# Engineering an antibody Fv against a Photobacterium DUF3010 family protein

Target sequence: MKIFAVELKGNEAFLCLLSLNQGMFSIPDCRSQKLVLNNAFDNEQMRHFQKTFQKLVEDYQVEKVVIKTRETRGKQAGSAESFKMETAIQLIQDLDVAFISNADIKQKLKHNPLSIDFRGTGLRQFQENAFVAGYAFLSK

Starting heavy and light chains: VH: EVQLVESGGGLVQPGGSLRLSCAASGFTFSRYTMVWVRQAPGKGLEWVAFIIASSDDTYYADTMKGRFTISRDNSKNTLYLQMNSLRAEDTAVYYCTRLIELIQLLDVWGQGTLVTVSS VL: DIQMTQSPSSLSASVGDRVTITCSASSSVDHIYWYQQKPGKSPKPWIYRTSNLESGVPSRFSGSGSGTDFTLTISSLQPEDFATYYCQHFDGNSITFGQGTKVEIK

This is the structural model for those sequences.
Amino acid sequence: MKIFAVELKGNEAFLCLLSLNQGMFSIPDCRSQKLVLNNAFDNEQMRHFQKTFQKLVEDYQVEKVVIKTRETRGKQAGSAESFKMETAIQLIQDLDVAFISNADIKQKLKHNPLSIDFRGTGLRQFQENAFVAGYAFLSK
Amino acid sequence: EVQLVESGGGLVQPGGSLRLSCAASGFTFSRYTMVWVRQAPGKGLEWVAFIIASSDDTYYADTMKGRFTISRDNSKNTLYLQMNSLRAEDTAVYYCTRLIELIQLLDVWGQGTLVTVSS
Amino acid sequence: DIQMTQSPSSLSASVGDRVTITCSASSSVDHIYWYQQKPGKSPKPWIYRTSNLESGVPSRFSGSGSGTDFTLTISSLQPEDFATYYCQHFDGNSITFGQGTKVEIK
Repeated sequence: MKIFAVELKGNEAFLCLLSLNQGMFSIPDCRSQKLVLNNAFDNEQMRHFQKTFQKLVEDYQVEKVVIKTRETRGKQAGSAESFKMETAIQLIQDLDVAFISNADIKQKLKHNPLSIDFRGTGLRQFQENAFVAGYAFLSK
Repeated sequence: EVQLVESGGGLVQPGGSLRLSCAASGFTFSRYTMVWVRQAPGKGLEWVAFIIASSDDTYYADTMKGRFTISRDNSKNTLYLQMNSLRAEDTAVYYCTRLIELIQLLDVWGQGTLVTVSS
Repeated sequence: DIQMTQSPSSLSASVGDRVTITCSASSSVDHIYWYQQKPGKSPKPWIYRTSNLESGVPSRFSGSGSGTDFTLTISSLQPEDFATYYCQHFDGNSITFGQGTKVEIK
């Protein structure tokens, strides 16, 4: 299964392409490590974000998008832009979107510790949370 | 310190059998895919088999299928290679190595154990 | 299975020379790996995911390439670099090595 793991933070979507085939994890190449929503009050910027994301899903033959959840209320709530980006992704036609919480990630990592330091992956540092979310989602 | 130590090599006649062992230390053995690679004298590296950590599924190079069996005992931190119907072309140094699945790297190698198949 | 062909099979070079070793895959691959082996020793991981140097590998080494064609380059050959270098690919079901390139002192 090839997935696109996503962390939505501020006006940025951090991306990580991950694959699990026959019990074997891999990190396929991806041309984009993040997408930026420049102005969430501009309809064309929202459509451009959605179209760009959809293009990545199609080009890399992604089977499922996994979004790391965030709080909707309170001091640590996600930005308004993050929920707009999430909605734009959810509304892409025929796209399978799943969600994973911090609690689920923590539980999965407890039973499935990472075998390497994140720095050894070759991913950008800002992708770490997306990577860990995707790894946890694919783990048993 | 991460270590892999092979044993069980030796001189064996054609048609014979031999079981290689690889003792692992310094890491959580059960979490890693383990691999056998061999090298005939004066020749290049040749993959033999691997066993996946999460499923214990086994994979073999075509030339070893049906003759060799990879297995592991996680309670003993030991990888095995059962070699049957041995031929002269199986003469090689056999290496145990660890696969880092996420980056697909063979990062730790043992010193190797020599198997000689000769009359 | 994907075949990995290294070129040249061997080369002689002097200390200070720039050395390039190639690895060609029979079909497109995402990444390849490089291992260094000295006589009588086990292979050592050297370059992973095409261009990432393993810990302790000198910066004079570099890896590059995409598709079917990949290279290992030594910018200024040193005495400790005389070894055999193997490329490798992992396709999820099998592991394939190139035949090796021996780098010898001229």

The site on the DUF3010 protein includes residues 22–29, where loops flank a strand containing Met24 and Phe25. It also takes in loop residues 112–116 and helical Gly120, Thr121 and Phe131. Numbering is sequential along each chain, including the antibody's. All structures and binding outcomes here are computational estimates, and none has been measured.

Each variant is compared with the parent sequence, the best design up to that point. CDR-H and CDR-L denote the heavy and light binding loops.

## Variant 1

Heavy p.Ile52Lys + light p.Tyr48Phe is predicted to destabilize the complex greatly. In the parent, CDR-H2 Ile52 rests against target Gly23 and Met24, while framework Tyr48 hydrogen-bonds to the target Gly120 backbone. Lysine brings charge to a nonpolar contact, and phenylalanine lacks the bonding hydroxyl. Either could be responsible, but the variant cannot be placed reliably on the target.

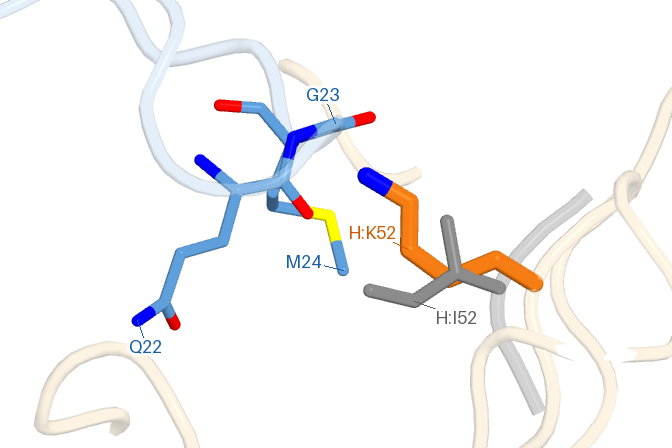
Heavy p.Ile52Lys, overlaid on the parent pose near target Gln22, Gly23 and Met24, with the old side chain gray, the new orange and target residues blue. In every panel, a dashed line is a polar contact in that particular model; the text goes by what most predictions agree on, which may be fewer bonds.

## Variant 2

With heavy p.Glu101Ile + p.Leu102Ser, predicted affinity falls sharply. In the parent's CDR-H3, Glu101 touches target Met24, and Leu102 nestles against target Phe25, Ile116 and Phe131. Small, polar serine seems ill suited to that hydrophobic cluster, although the isoleucine may also contribute. No dependable binding geometry emerges.

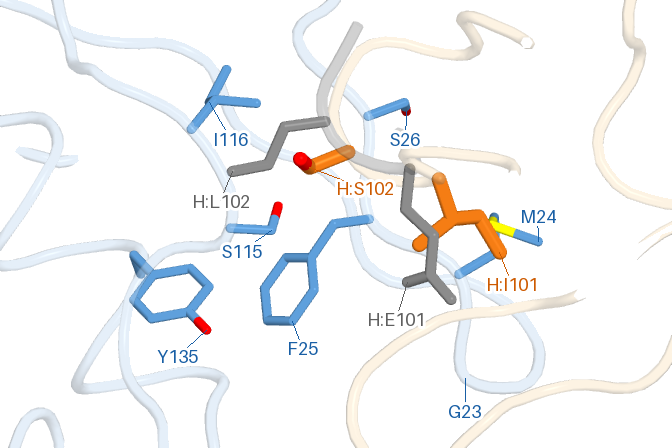
Heavy p.Glu101Ile + p.Leu102Ser, overlaid on the parent pose near target Met24, Phe25 and Ile116.

## Variant 3

Heavy p.Thr33Ile + light p.Tyr48Phe makes the modelled interaction much weaker. CDR-H1 Thr33 only grazes target Met24, and the new contacts are too uncertain to read. As in variant 1, light Tyr48 loses the hydroxyl that bonds to target Gly120. The repetition suggests that this bond matters, though neither variant isolates it.

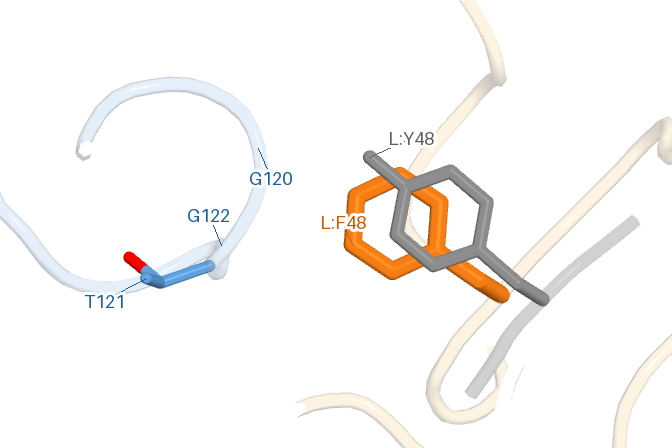
Light p.Tyr48Phe beside target Gly120, Thr121 and Gly122.

## Variant 4

Light p.His31Phe raises predicted affinity substantially. In CDR-L1, His31 touches and hydrogen-bonds to target Asp29, whereas Phe31 lies against both Pro28 and Asp29. The salt bridge from light Arg49 to target Asp29 also disappears. Aromatic rings pair well with proline, so broader nonpolar contact plausibly outweighs the lost polar bonds, which may be worth little near solvent. This variant becomes the parent sequence.

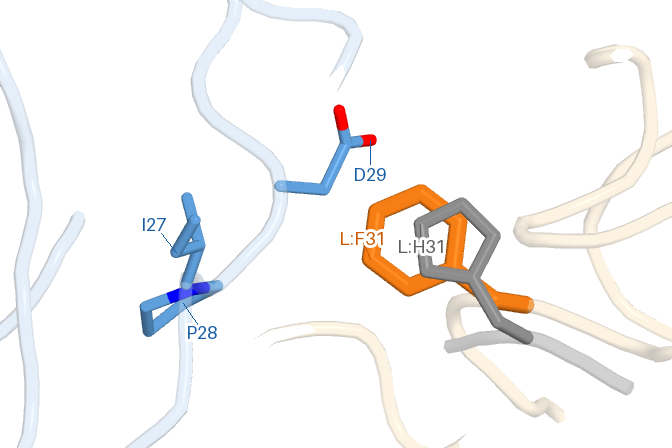
Light p.His31Phe beside target Ile27, Pro28 and Asp29.

## Variant 5

The modelled interaction gets far weaker with heavy p.Ser54Asn + p.Leu102Ala, and its geometry is unresolved. CDR-H2 Ser54 hydrogen-bonds to the target Gly23 backbone, and Leu102 now contacts target Ile27 as well as Phe25, Ile116 and Phe131. Alanine is nonpolar but probably too short to fill this space. Asparagine may separately disturb the backbone bond.

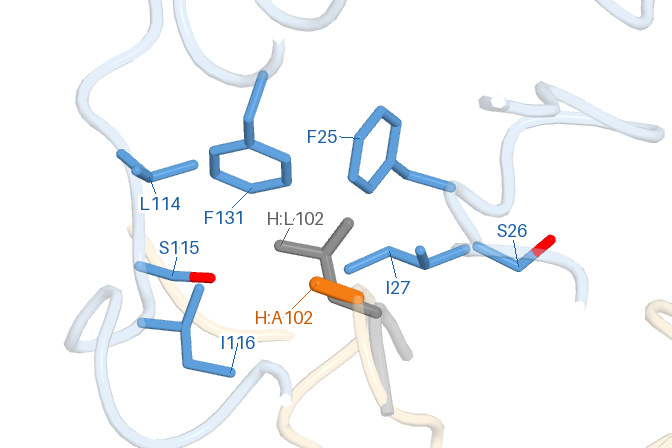
Heavy p.Leu102Ala among target Phe25, Ile27, Ile116 and Phe131.

## Variant 6

Predicted affinity drops steeply for heavy p.Glu101Met + p.Ile103Arg. The parent's Glu101 meets target Met24, while Ile103, also in CDR-H3, leans on target Ile116 and Thr121. Arginine puts a long, charged group at a largely nonpolar contact, and methionine removes a carboxylate. Without a credible model of the complex, their effects cannot be separated.

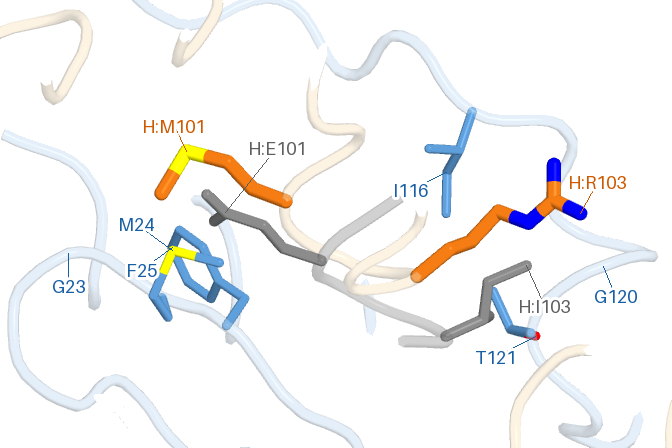
Heavy p.Glu101Met + p.Ile103Arg near target Met24, Phe25, Ile116 and Thr121.

## Variant 7

Heavy p.Ile103Leu is predicted to destabilize the complex. Leucine keeps the contact with target Ile116 but loses Thr121. The two side chains are isomers that branch at different carbons, so this position appears to depend on shape as well as hydrophobicity.

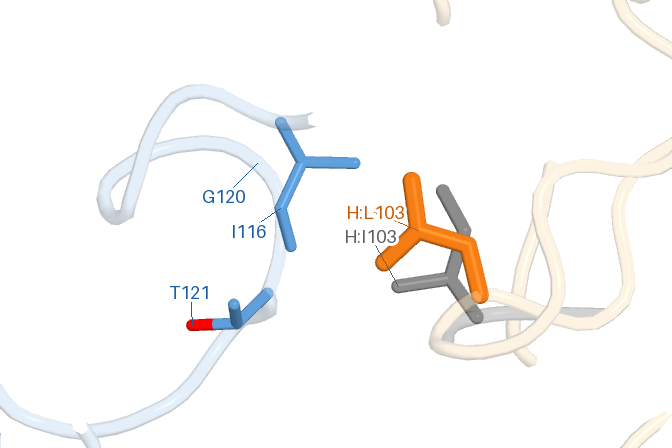
Heavy p.Ile103Leu beside target Ile116, Gly120 and Thr121.

## Variant 8

With heavy p.Thr33Leu + p.Glu101Asp, the modelled interaction gets stronger. Leu33 makes full contact with target Met24, which threonine only brushed. Asp101 retains Met24, adds target Phe25 and hydrogen-bonds to its backbone, perhaps because the shorter side chain positions the carboxylate better.

Meanwhile, heavy Ser54 loses its bond to target Gly23, and heavy Leu99 leaves Met24. Either substitution could supply the net gain, and both enter the parent sequence.

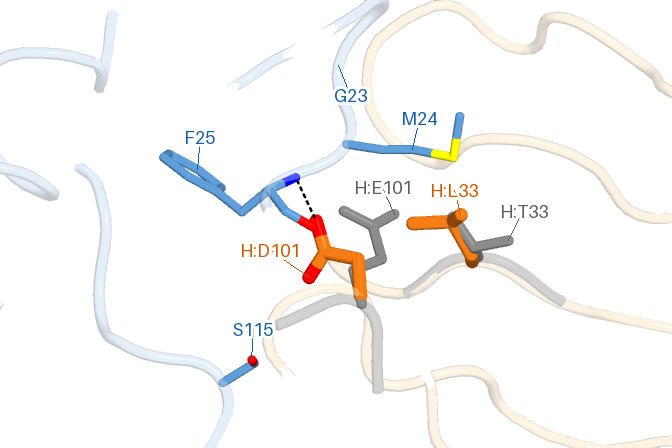
Heavy p.Thr33Leu + p.Glu101Asp near target Gly23, Met24 and Phe25.

## Variant 9

Heavy p.Phe50Trp leaves predicted affinity essentially unchanged. CDR-H2 Phe50 sits against target Met24, while the larger tryptophan only skims it. The position apparently tolerates another aromatic ring without profiting from the bulk. The parent keeps phenylalanine.

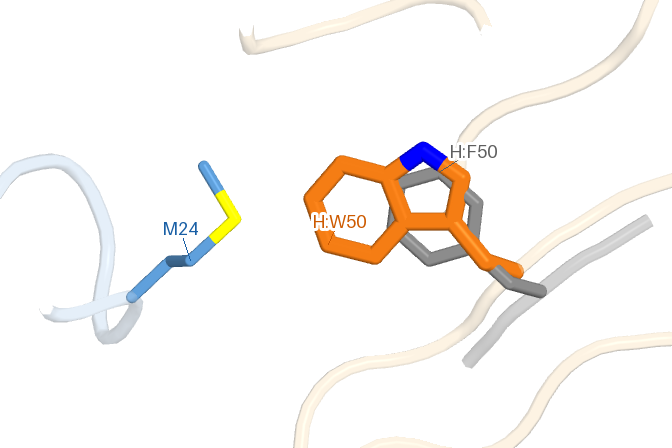
Heavy p.Phe50Trp beside target Met24.

## Variant 10

Heavy p.Arg31Asn + p.Leu33Thr + p.Asp101Gln + light p.Phe31His weakens the modelled interaction severely, leaving no trustworthy pose. In the parent, CDR-H1 Arg31 contacts target Asn112 and Pro113 and hydrogen-bonds to the Pro113 backbone, which shorter asparagine may not reach. Glutamine may likewise misplace the bond from heavy position 101 to target Phe25. The two reversions remove side chains lying against target Met24 and Pro28. No single cause can be assigned.

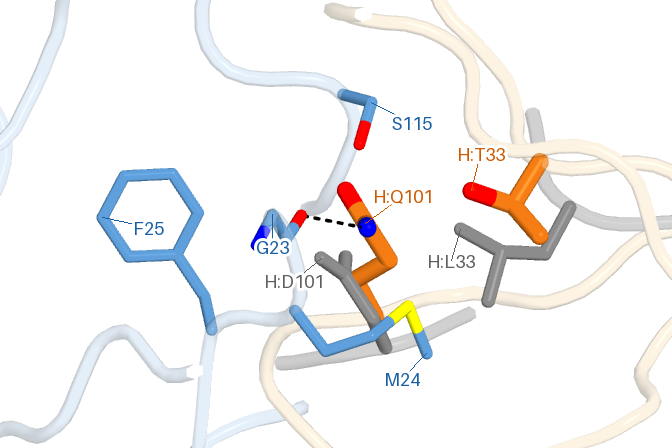
Heavy p.Leu33Thr + p.Asp101Gln near target Gly23, Met24 and Phe25.

## Variant 11

For heavy p.Tyr59Asn + p.Leu102Thr, predicted affinity falls a long way, and the binding arrangement is uncertain. CDR-H2 Tyr59 hydrogen-bonds to target Gln22 across a distance that asparagine may not span. Threonine offers less nonpolar surface to the cluster around target Phe25 and Phe131. Serine, alanine and threonine at heavy 102 all accompany large losses, suggesting a need for hydrophobic bulk, although each comes with another substitution.

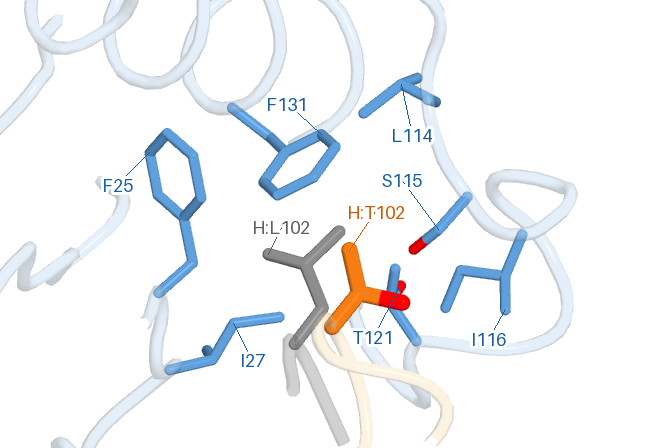
Heavy p.Leu102Thr, overlaid on the parent pose among target Phe25, Ile27, Ile116 and Phe131.

## Variant 12

Heavy p.Tyr32Phe + p.Ile52Ser + light p.Glu54Ala + p.Phe90His is predicted to stabilize the complex. In CDR-H1, Phe32 stays against target Ser115 but loses tyrosine's hydrogen bond to its backbone. Ser52 gives up target Met24 and lightly touches Gln22, which heavy Asp57 now also contacts. Heavy position 52 thus need not be hydrophobic, so size or charge may have hindered the earlier lysine.

In CDR-L3, His90 preserves phenylalanine's contact with target Met24. Light position 54, in CDR-L2, has no persistent target contact before or after. These contacts do not clearly explain the gain. All four substitutions pass into the parent sequence.

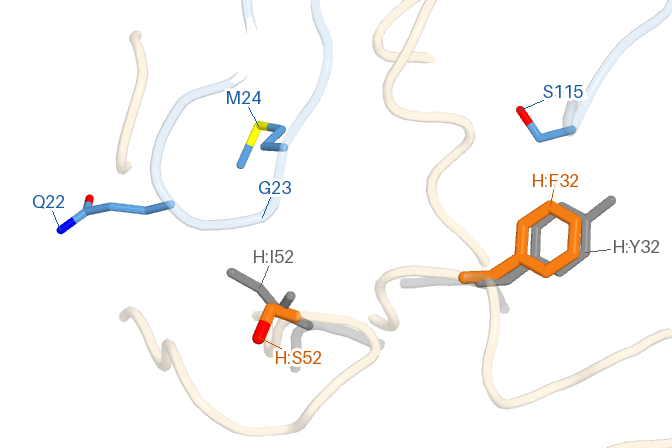
Heavy p.Tyr32Phe + p.Ile52Ser near target Gln22, Met24 and Ser115.

## Variant 13

Heavy p.Ile100Asp + light p.Asp30Gly + p.Tyr48Arg + p.Arg49Gln is predicted to destabilize the complex profoundly. Aspartate introduces charge where CDR-H3 Ile100 meets target Ile116, and glycine removes the CDR-L1 side chain touching target Asp29. Light Tyr48 and CDR-L2 Arg49 hydrogen-bond to the target backbone at Gly120 and Ile27, respectively, and their replacements may not reproduce that geometry. The variant has no reliable pose, so these explanations remain tentative.

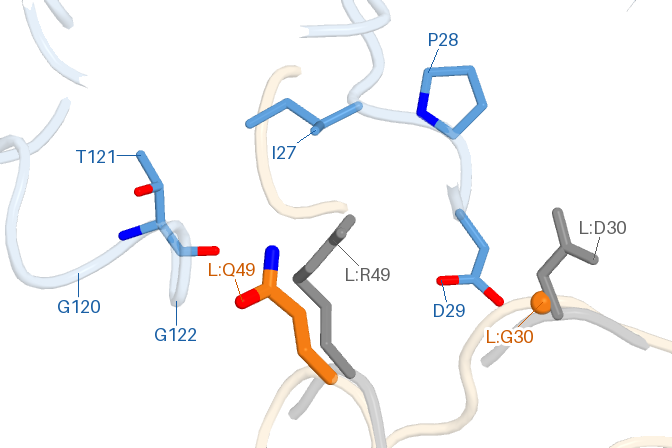
Light p.Asp30Gly + p.Arg49Gln, overlaid on the parent pose near target Ile27, Pro28 and Asp29.

## Variant 14

With heavy p.Arg31Trp + light p.Arg49Lys, the modelled interaction gets much weaker. Trp31 retains target Pro113 but loses its backbone hydrogen bond and the Asn112 contact. Lys49 loses both contact and hydrogen bond with target Ile27, merely grazing Thr121. Elsewhere, heavy Tyr59 settles against target Gln22, while heavy Ile103 leaves Ile116.

Arginine's reach and guanidinium group probably matter at one or both positions, since lysine preserves the charge but not the contacts. The parent is retained.

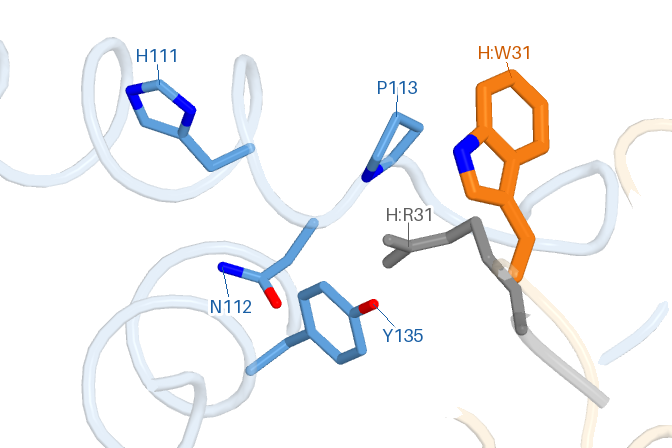
Heavy p.Arg31Trp beside target His111, Asn112 and Pro113.

## What the target wants from a binder

The best design is variant 12: VH: EVQLVESGGGLVQPGGSLRLSCAASGFTFSRFLMVWVRQAPGKGLEWVAFISASSDDTYYADTMKGRFTISRDNSKNTLYLQMNSLRAEDTAVYYCTRLIDLIQLLDVWGQGTLVTVSS VL: DIQMTQSPSSLSASVGDRVTITCSASSSVDFIYWYQQKPGKSPKPWIYRTSNLASGVPSRFSGSGSGTDFTLTISSLQPEDFATYYCQHHDGNSITFGQGTKVEIK

It carries heavy p.Tyr32Phe + p.Thr33Leu + p.Ile52Ser + p.Glu101Asp and light p.His31Phe + p.Glu54Ala + p.Phe90His. Its interface is modelled with confidence, and its predicted affinity is far above that of the starting design.

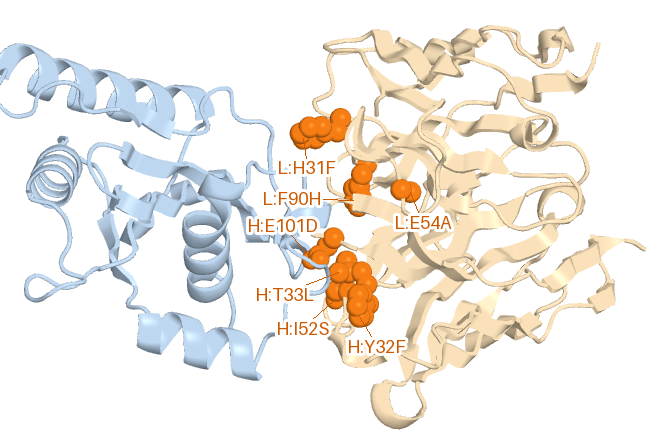
The final complex, with the target pale blue, the binder pale orange and side chains that differ from the start as orange spheres.

The predictions favor a hydrophobic center in CDR-H3, with heavy Leu102 against target Phe25, Ile27, Ile116 and Phe131, and heavy Ile100 and Ile103 against Ile116. Target Met24 is surrounded by heavy Leu33, an aromatic ring at heavy 50 and light His90. Phenylalanine at light 31 gives the clearest individual gain, although the final model retains only its contact with target Asp29.

Around this center, the models favor side chains that hydrogen-bond to the target backbone: heavy Arg31 to Pro113, heavy Asp101 to Phe25, light Tyr48 to Gly120 and light Arg49 to Ile27. Heavy Tyr59 adds a bond to target Gln22.

The predictions argue against small or polar residues at heavy 102, charge at heavy 100 or 103, and replacing those hydrogen-bonding side chains, though this evidence comes from combined substitutions. Even a conservative exchange deserves caution, since leucine at heavy 103 lowers predicted affinity on its own.